User: The target is the DUF1828 domain-containing protein from Dolosigranulum pigrum.

Target sequence: MTDEIISIRKLENTSPHFTVYELLTDRLNHINDHIVIYKVVNNQGQSYLEDDGWTLNELKMYGIKISGSVSERIYELLADHHVYRGFEQDNLYTGICSEDEIGDEVTSLLDVISSIYKEFLE

Starting antibody Fv, with heavy (HC) and light (LC) chains each numbered sequentially: VH: QVQLVQSGAEVKKPGASVKVSCKASGYTFTSYRINWMRQAPGQGLEWMGWIYPKSGKTTYADKFQGRVTFTLDTSISTAYMELSRLRSDDTAVYYCARSYSSGNPLDYWGQGTLVTVSS VL: DVVMTQSPLSLPVTLGQPASISCRSSQSLLFVDGNNYLHWYLQKPGQSPQLLIYLASRRFSGVPDRFSGSGSGTDFTLKISRVEAEDVGVYYCMQSFGEPLTFGQGTKLEIK

Predicted structure:
């Protein structure tokens, strides 16, 4: 795994179609808590990374409405980092990646999460 | 602006080798895979494999395994495809294109390089 | 290998009329992230292919909104709401769900 990952925990009682790993990172959010992301692996060994919706939900908890110019700016940040926004859960996620791509995808996802926190919460 | 510029057309005899270059500009070369495709005259597209400049890792489609080699010169942001033991049915336009990761689309393509194999 | 099958292979269209191209994959392209790893390209006469639609339905930068993609699993459709002269060329679907990356046979769109 990358230098940015402090610990990895396999989550129990997930789907028979995929396995979820919780990744505790060394990146700190706006209140100095460690950013947590998740690796989801299907039965064929293909993976993606996501934040389980924490980033955009944090903005909402601070009263920031994700609409208009805010939404447009978030879209720009995500596109610059090849990260997608989930329609129903507002999670931030990567596309399919292989195990040898995981390190770069972790960096991409953490960079965009950090950029969102910096721009909207700091 | 993202740009992939390929080397010029080649005419080769059966049994020879060809090396096509793909020079990248307008983006961080090491952050994207370079994919290679070919298109025989009047035919569809066929993926040959990719190289990832950051690691040097390659993947070759089974059909080309043993005949194709992908290499890099990162100092000039250039990828190379070498196809050996050429046959007449290797006559095609060869394309490079980038993708961010294995699941991502081929978003920007080179202009293509015609390789003609004839006796 | 995932086989991609397009229909029709030849598509003559009257200028200003809609067009629809079908792409079927031999296995599901739907990943656990909820995305379908299916992309559409246009190769205009004498040019290299250009990306139109990625992940089945997302329009690439600079692509006119008359292009739309839909579908999930194994069945996908590219639609052009009003065909323009500049839309002439060969359309390809491509899957990136697994290696090798594979393309459909192409659909040649022509103005009648």
């Amino acid at each position: 795994m990358t230098d940015e990952i402090i610990s990895i925990r396999k989550l129990e009682n997930t789907s028979p179609h995929f396995t979820v790993y919780e990744l505790l990172t060394d990146r700190l959010n706006h209140i100095n808590d460690h950013i947590v992301i998740y690796k989801v692996v299907n039965n064929q060994g293909q993976s993606y990374l996501e934040d389980d919706g924490w980033t955009l939900n944090e903005l909402k908890m601070y009263g920031i409405k994700i609409s208009g110019s805010v939404s447009e700016r978030i879209y720009e940040l995500l596109a610059d980092h090849h990260v997608y926004r989930g329609f129903e859960q507002d999670n931030l996620y990567t596309g399919i990646c292989s195990e040898d791509e995981i390190g770069d995808e972790v960096t991409s996802l953490l960079d965009v999460i950090s950029s969102i926190y910096k721009e909207f919460l700091e | 602006q993202v740009q992939l510029v390929q080397s010029g057309a080649e005419v080769k005899k059966p049994g020879a080798s060809v090396k096509v270059s793909c020079k990248a500009s307008g983006y961080t070369f090491t952050s994207y895979r370079i994919n290679w495709m070919r298109q025989a005259p009047g035919q569809g597209l066929e993926w040959m494999g990719w190289i990832y400049p950051k690691s040097g890792k390659t993947t070759y489609a089974d059909k080309f395994q043993g005949r194709v080699t992908f290499t890099l010169d990162t100092s000039i942001s250039t990828a190379y495809m070498e196809l050996s033991r050429l046959r007449s049915d290797d006559t095609a336009v060869y394309y490079c294109a980038r993708s961010y990761s294995s699941g991502n689309p081929l978003d920007y393509w080179g202009q293509g390089t015609l390789v003609t194999v004839s006796s | 290998d995932v086989v991609m099958t397009q229909s029709p292979l030849s598509l003559p269209v009257t200028l200003g009329q809609p067009a629809s191209i079908s792409c079927r994959s031999s296995q599901s392209l739907l990943f656990v992230d909820g995305n379908n790893y299916l992309h559409w390209y246009l190769q205009k006469p004498g040019q290299s292919p250009q990306l139109l639609i990625y992940l089945a339905s997302r329009r690439f930068s600079g692509v006119p909104d008359r292009f739309s993609g839909s579908g999930s699993g194994t069945d996908f459709t590219l639609k052009i709401s009003r065909v323009e002269a500049e839309d002439v060329g060969v359309y390809y679907c491509m899957q990136s769900f697994g290696e090798p990356l594979t393309f459909g046979q192409g659909t040649k769109l022509e103005i009648k």

Advisor: Every structure and binding effect described here is computed rather than measured.

User: Is binding lost with HC R33Y?

Advisor: Yes, predicted binding declines from the starting design, which remains our reference, the best design so far. HC R33, in CDR-H1, lies against target E101 and forms a salt bridge with it. The tyrosine mutant cannot be placed reliably, so its contacts are unknown, but a neutral ring cannot supply that charge pairing.

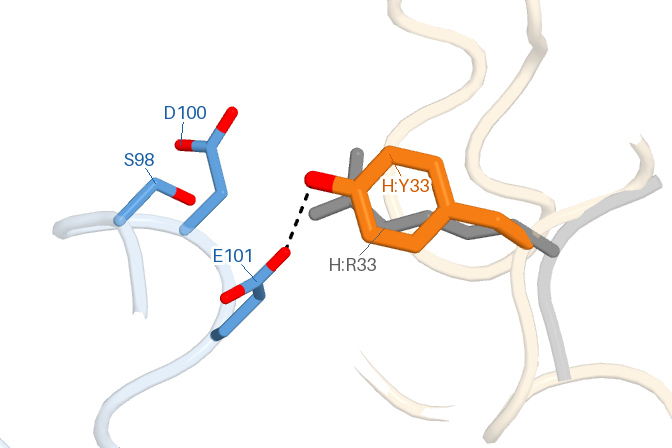
HC R33Y near target S98, D100 and E101, with the old side chain gray, the new one orange and target residues blue. The close-ups each come from a single predicted structure, whose polar contacts are dashed; a bond that most other predictions lack is treated as absent in the text.

User: Does LC Y54R give better affinity than the reference has?

Advisor: No, predicted affinity is about equal, and the reference stays. This framework tyrosine only grazes target Y75 and Y84, and arginine just brushes Y84. The position seems too peripheral for the swap to matter.

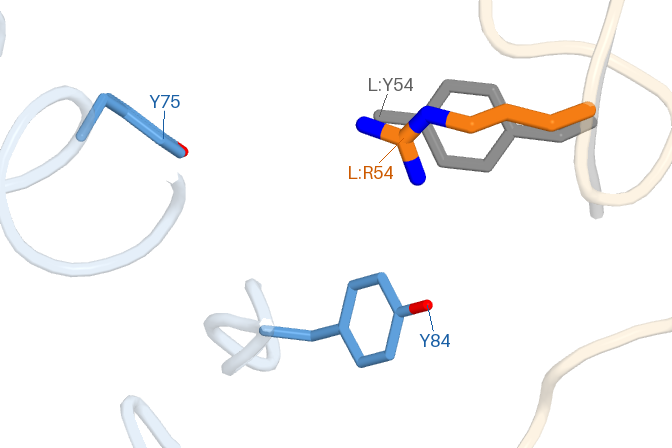
LC Y54R with target Y75 and Y84.

User: In which direction does LC Y37M push binding?

Advisor: Sharply downward, in the prediction. LC Y37, in CDR-L1, rests on the target loop at G95 and I96 and hydrogen-bonds to the I96 backbone. No dependable pose emerges with methionine. It is flexible and has no hydroxyl, so it probably gives up both the flat packing surface and the hydrogen bond.

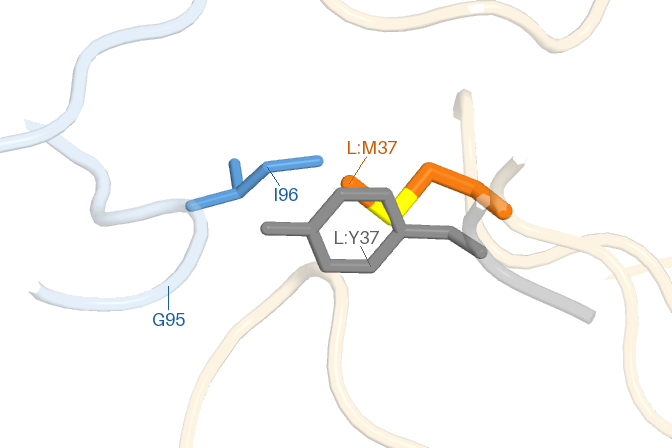
LC Y37M beside target G95 and I96.

User: Is binding lost with LC V32I?

Advisor: No, a gain is predicted, and this mutant becomes the reference. Valine at this CDR-L1 position contacts target Y48. Isoleucine keeps that contact and also reaches V40 and N42 on the target's strands, suggesting that its extra carbon fills space that valine leaves open. Elsewhere, HC R33 adds a hydrogen bond to target S98 and a salt bridge to target D100, which may contribute.

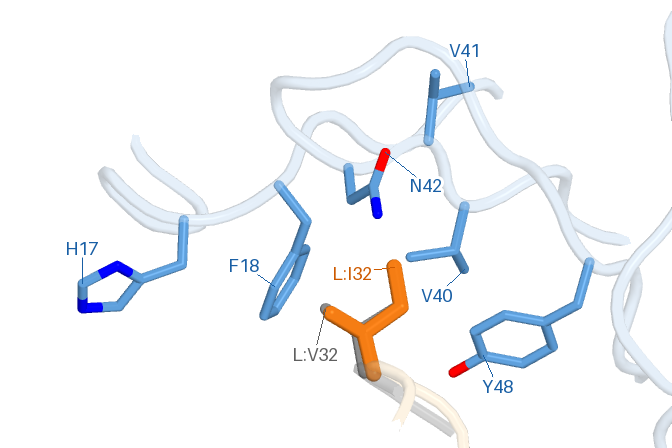
LC V32I among target F18, V40, V41, N42 and Y48.

User: Does HC R33Q improve on the reference's affinity?

Advisor: No, modelled affinity is poorer. In the reference, HC R33 forms salt bridges with target D100 and E101 and a hydrogen bond with target S98. Glutamine manages only a hydrogen bond to E101. A neutral donor appears to be an incomplete substitute for a positive charge against this acidic helix.

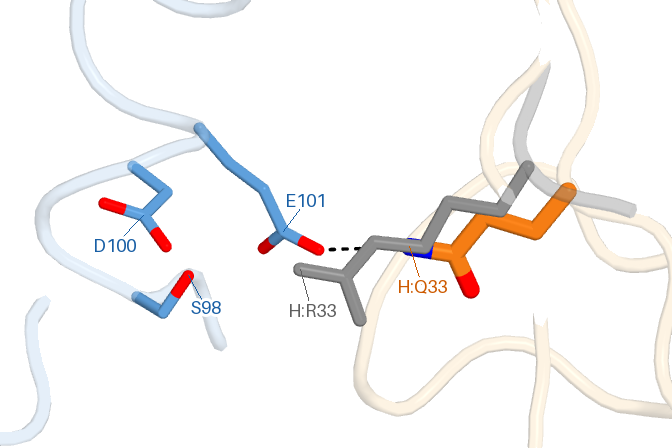
HC R33Q with target S98, D100 and E101.

User: Which way does HC Y100H+N104R move binding?

Advisor: Upward, by the prediction, and both CDR-H3 edits join LC V32I in the reference. HC N104 hardly reaches target H82 and Y84. The longer arginine lies against Y84, hydrogen-bonds to it, and also bonds to the target backbone at H82 and T94. At HC position 100, histidine keeps tyrosine's packing with target H82 but gives up its contact with E105 and its hydrogen bond to S108.

Meanwhile, LC I32 picks up target V41, and HC R33 loses its bonds to target S98 and D100 and its packing against E101. The new arginine's network is a plausible source of the gain, but the edits come together, so neither can take the credit.

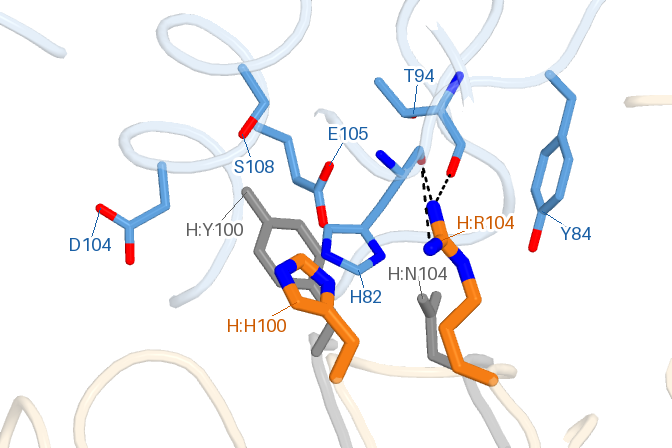
HC Y100H+N104R amid target H82, Y84, T94, E105 and S108.

User: Is binding lost with HC H100T?

Advisor: Yes, computed binding declines steeply. Threonine still contacts target H82, as histidine does, but nearby HC R104 loses its hydrogen bond to the backbone of target T94. A ring may support the shape of CDR-H3 better than a short, branched side chain, though the contacts do not fully explain so large a drop.

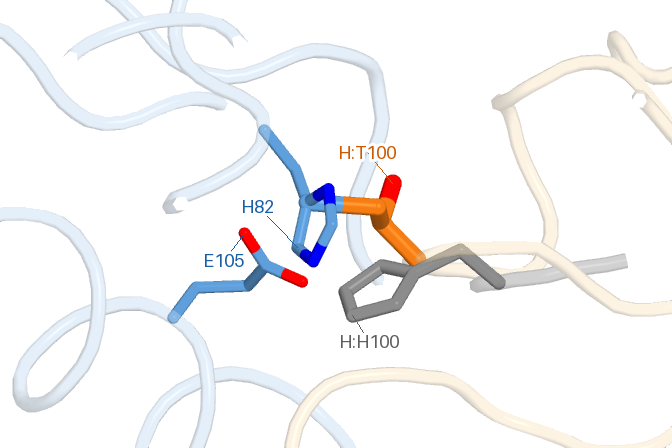
HC H100T beside target H82 and E105.

User: Does HC K54H give better affinity than the reference?

Advisor: No, much poorer affinity is expected. HC K54, in CDR-H2, forms a salt bridge with D104 on the target's acidic helix. Histidine, shorter and mostly uncharged, scarcely reaches it, and losing that pairing is the likely cause. HC R33 gains packing with target E101 and LC F97 a backbone hydrogen bond to target Q46, but these evidently do not compensate.

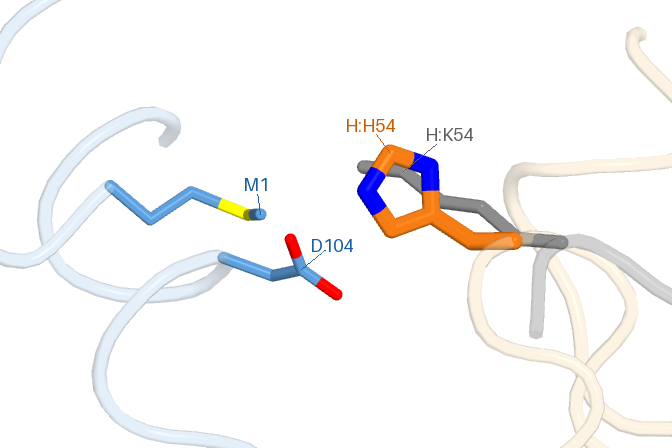
HC K54H with target M1 and D104.

User: In which direction does LC F97L push binding?

Advisor: Upward in the model, so the edit is carried into the reference. Phenylalanine at this CDR-L3 position sits against target Q46, whereas leucine only skims target Q46 and I96. Elsewhere, HC H100 gains a hydrogen bond to target H82, and LC F31 loses contact with target N42. A smaller side chain might let the loops settle more comfortably, but the contacts offer no clear explanation.

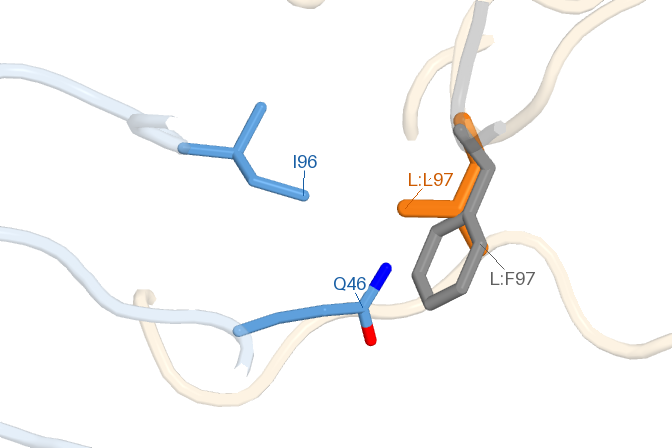
LC F97L near target Q46 and I96.

User: Does HC R33N cost binding?

Advisor: Yes, predicted binding falls a long way. The edit removes the charge that pairs with target E101, and the mutant's pose is uncertain. Asparagine is a carbon shorter than glutamine, so it may be unable to make even the hydrogen bond that glutamine offers.

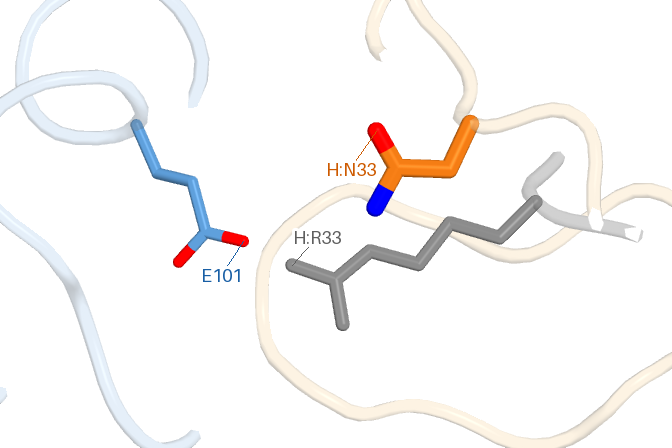
HC R33N with target E101.

User: Is affinity better with LC D33E than in the reference?

Advisor: No, computed affinity is far poorer. LC D33, in CDR-L1, fits against target Y48 and Y93 and hydrogen-bonds to the backbone of target I96. Glutamate instead contacts target G86 and Y93, bonds to N91, and brings its negative charge close to that of target E50.

The whole binder shifts. HC K54 loses its salt bridge to target D104, and HC H100 and S102 lose hydrogen bonds to target H82 and E101, respectively. New bonds link HC S31 and Y52 to target H82, and HC H100 to target A79. Although the edit conserves charge, the added length seems to fit poorly and invite repulsion.

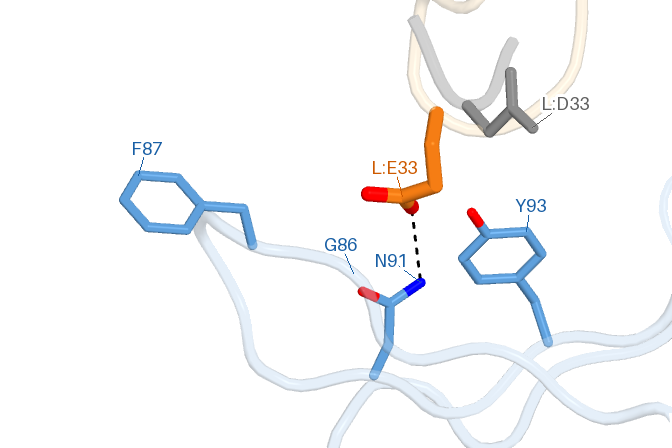
LC D33E with target G86, F87, N91 and Y93, the old binder laid onto the new pose.

User: Where does LC Y37T send binding?

Advisor: Far downward, according to the prediction. The reference tyrosine lies against target I96 and bonds to its backbone, while the threonine mutant has no trustworthy placement. Threonine does carry a hydroxyl, but probably holds it too close to the binder's backbone to span the gap.

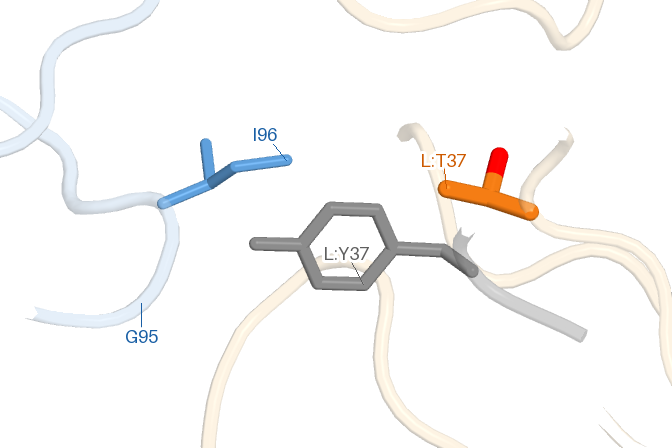
LC Y37T beside target G95 and I96.

User: Is binding lost with HC K57R + LC Y37V?

Advisor: Yes, modelled binding drops heavily. In CDR-H2, arginine keeps the salt bridge that HC K57 makes with target D100. Valine at LC position 37 loses the hydrogen bond to the backbone of target I96 and makes only glancing contact there. Given the other replacements of LC Y37, valine is the likelier cause, but the effect of HC K57R alone is unknown.

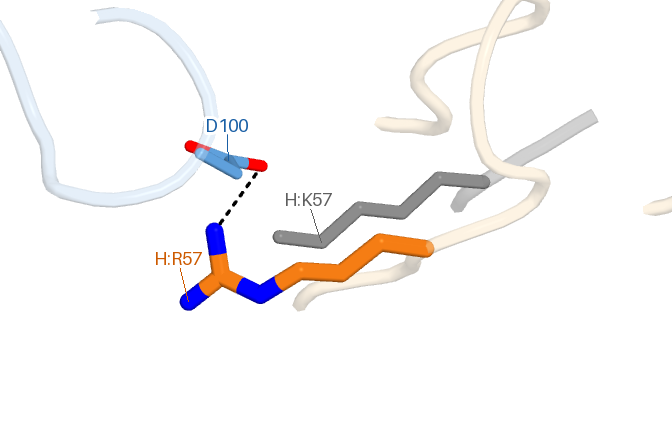
HC K57R with target D100.

User: Does HC R33H give better affinity than the reference?

Advisor: No, predicted affinity is poorer. Histidine touches target E101 and hydrogen-bonds to it, but the salt bridge is gone. HC Y52, K54 and S101 gain packing along the acidic helix, while HC H100 loses its bond to target H82, and HC S102 and LC I32 lose contact with target I96 and V41, respectively. As with glutamine, a hydrogen bond apparently cannot stand in for the charge.

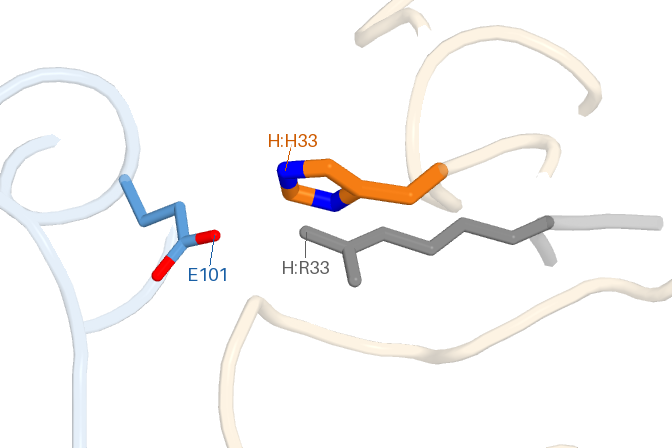
HC R33H next to target E101.

User: In which direction does LC N35D push binding?

Advisor: Upward, as computed, making this mutant the reference. Asparagine and aspartate at this CDR-L1 position both lie against target Y93 and hydrogen-bond to it, so the contacts alone do not explain the gain. One possibility is that a carboxylate accepts a stronger hydrogen bond from the tyrosine hydroxyl while keeping nearly the same shape.

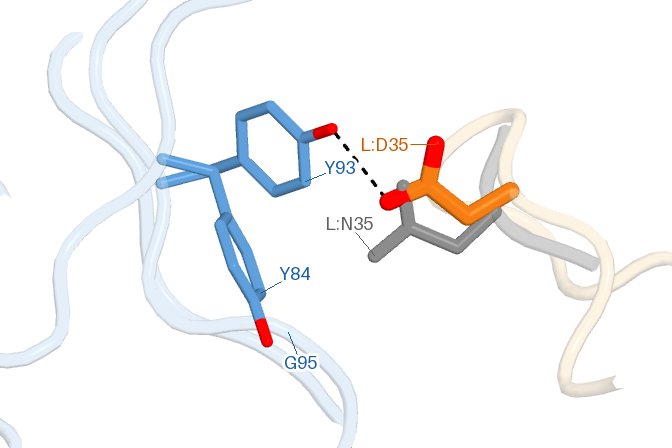
LC N35D with target Y84, Y93 and G95.

User: Which design ranks best overall?

Advisor: The one carrying HC Y100H+N104R and LC V32I+N35D+F97L. It is predicted to bind far better than the start, and its interface is modelled with confidence.

Its sequence: VH: QVQLVQSGAEVKKPGASVKVSCKASGYTFTSYRINWMRQAPGQGLEWMGWIYPKSGKTTYADKFQGRVTFTLDTSISTAYMELSRLRSDDTAVYYCARSHSSGRPLDYWGQGTLVTVSS VL: DVVMTQSPLSLPVTLGQPASISCRSSQSLLFIDGDNYLHWYLQKPGQSPQLLIYLASRRFSGVPDRFSGSGSGTDFTLKISRVEAEDVGVYYCMQSLGEPLTFGQGTKLEIK

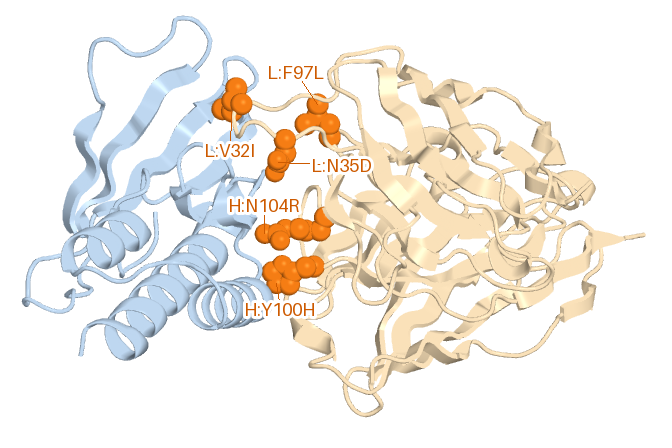
The whole final complex, with the target pale blue, the binder pale orange and side chains that differ from the start as orange spheres.

User: What does this target want from a binder?

Advisor: The predictions favor long, positive side chains facing its acidic helix: HC R33 for target E101 and HC K54 for target D104, with HC K57 also pairing with target D100. Around target H82, Y84 and T94, they favor the combination of HC H100 and R104, a compact ring beside a long hydrogen-bond donor.

On the light chain, they favor tyrosine at position 37 to reach the backbone of target I96, and isoleucine at 32 to cover the strands around target V40 and Y48. Short aspartates suit LC positions 33 and 35, beside target Y93, and leucine is preferred to phenylalanine at LC position 97.

They argue against removing the charge at HC R33 or K54, putting threonine at HC position 100, lengthening LC D33, or trading LC Y37 for a side chain that lacks its ring and far-reaching hydroxyl.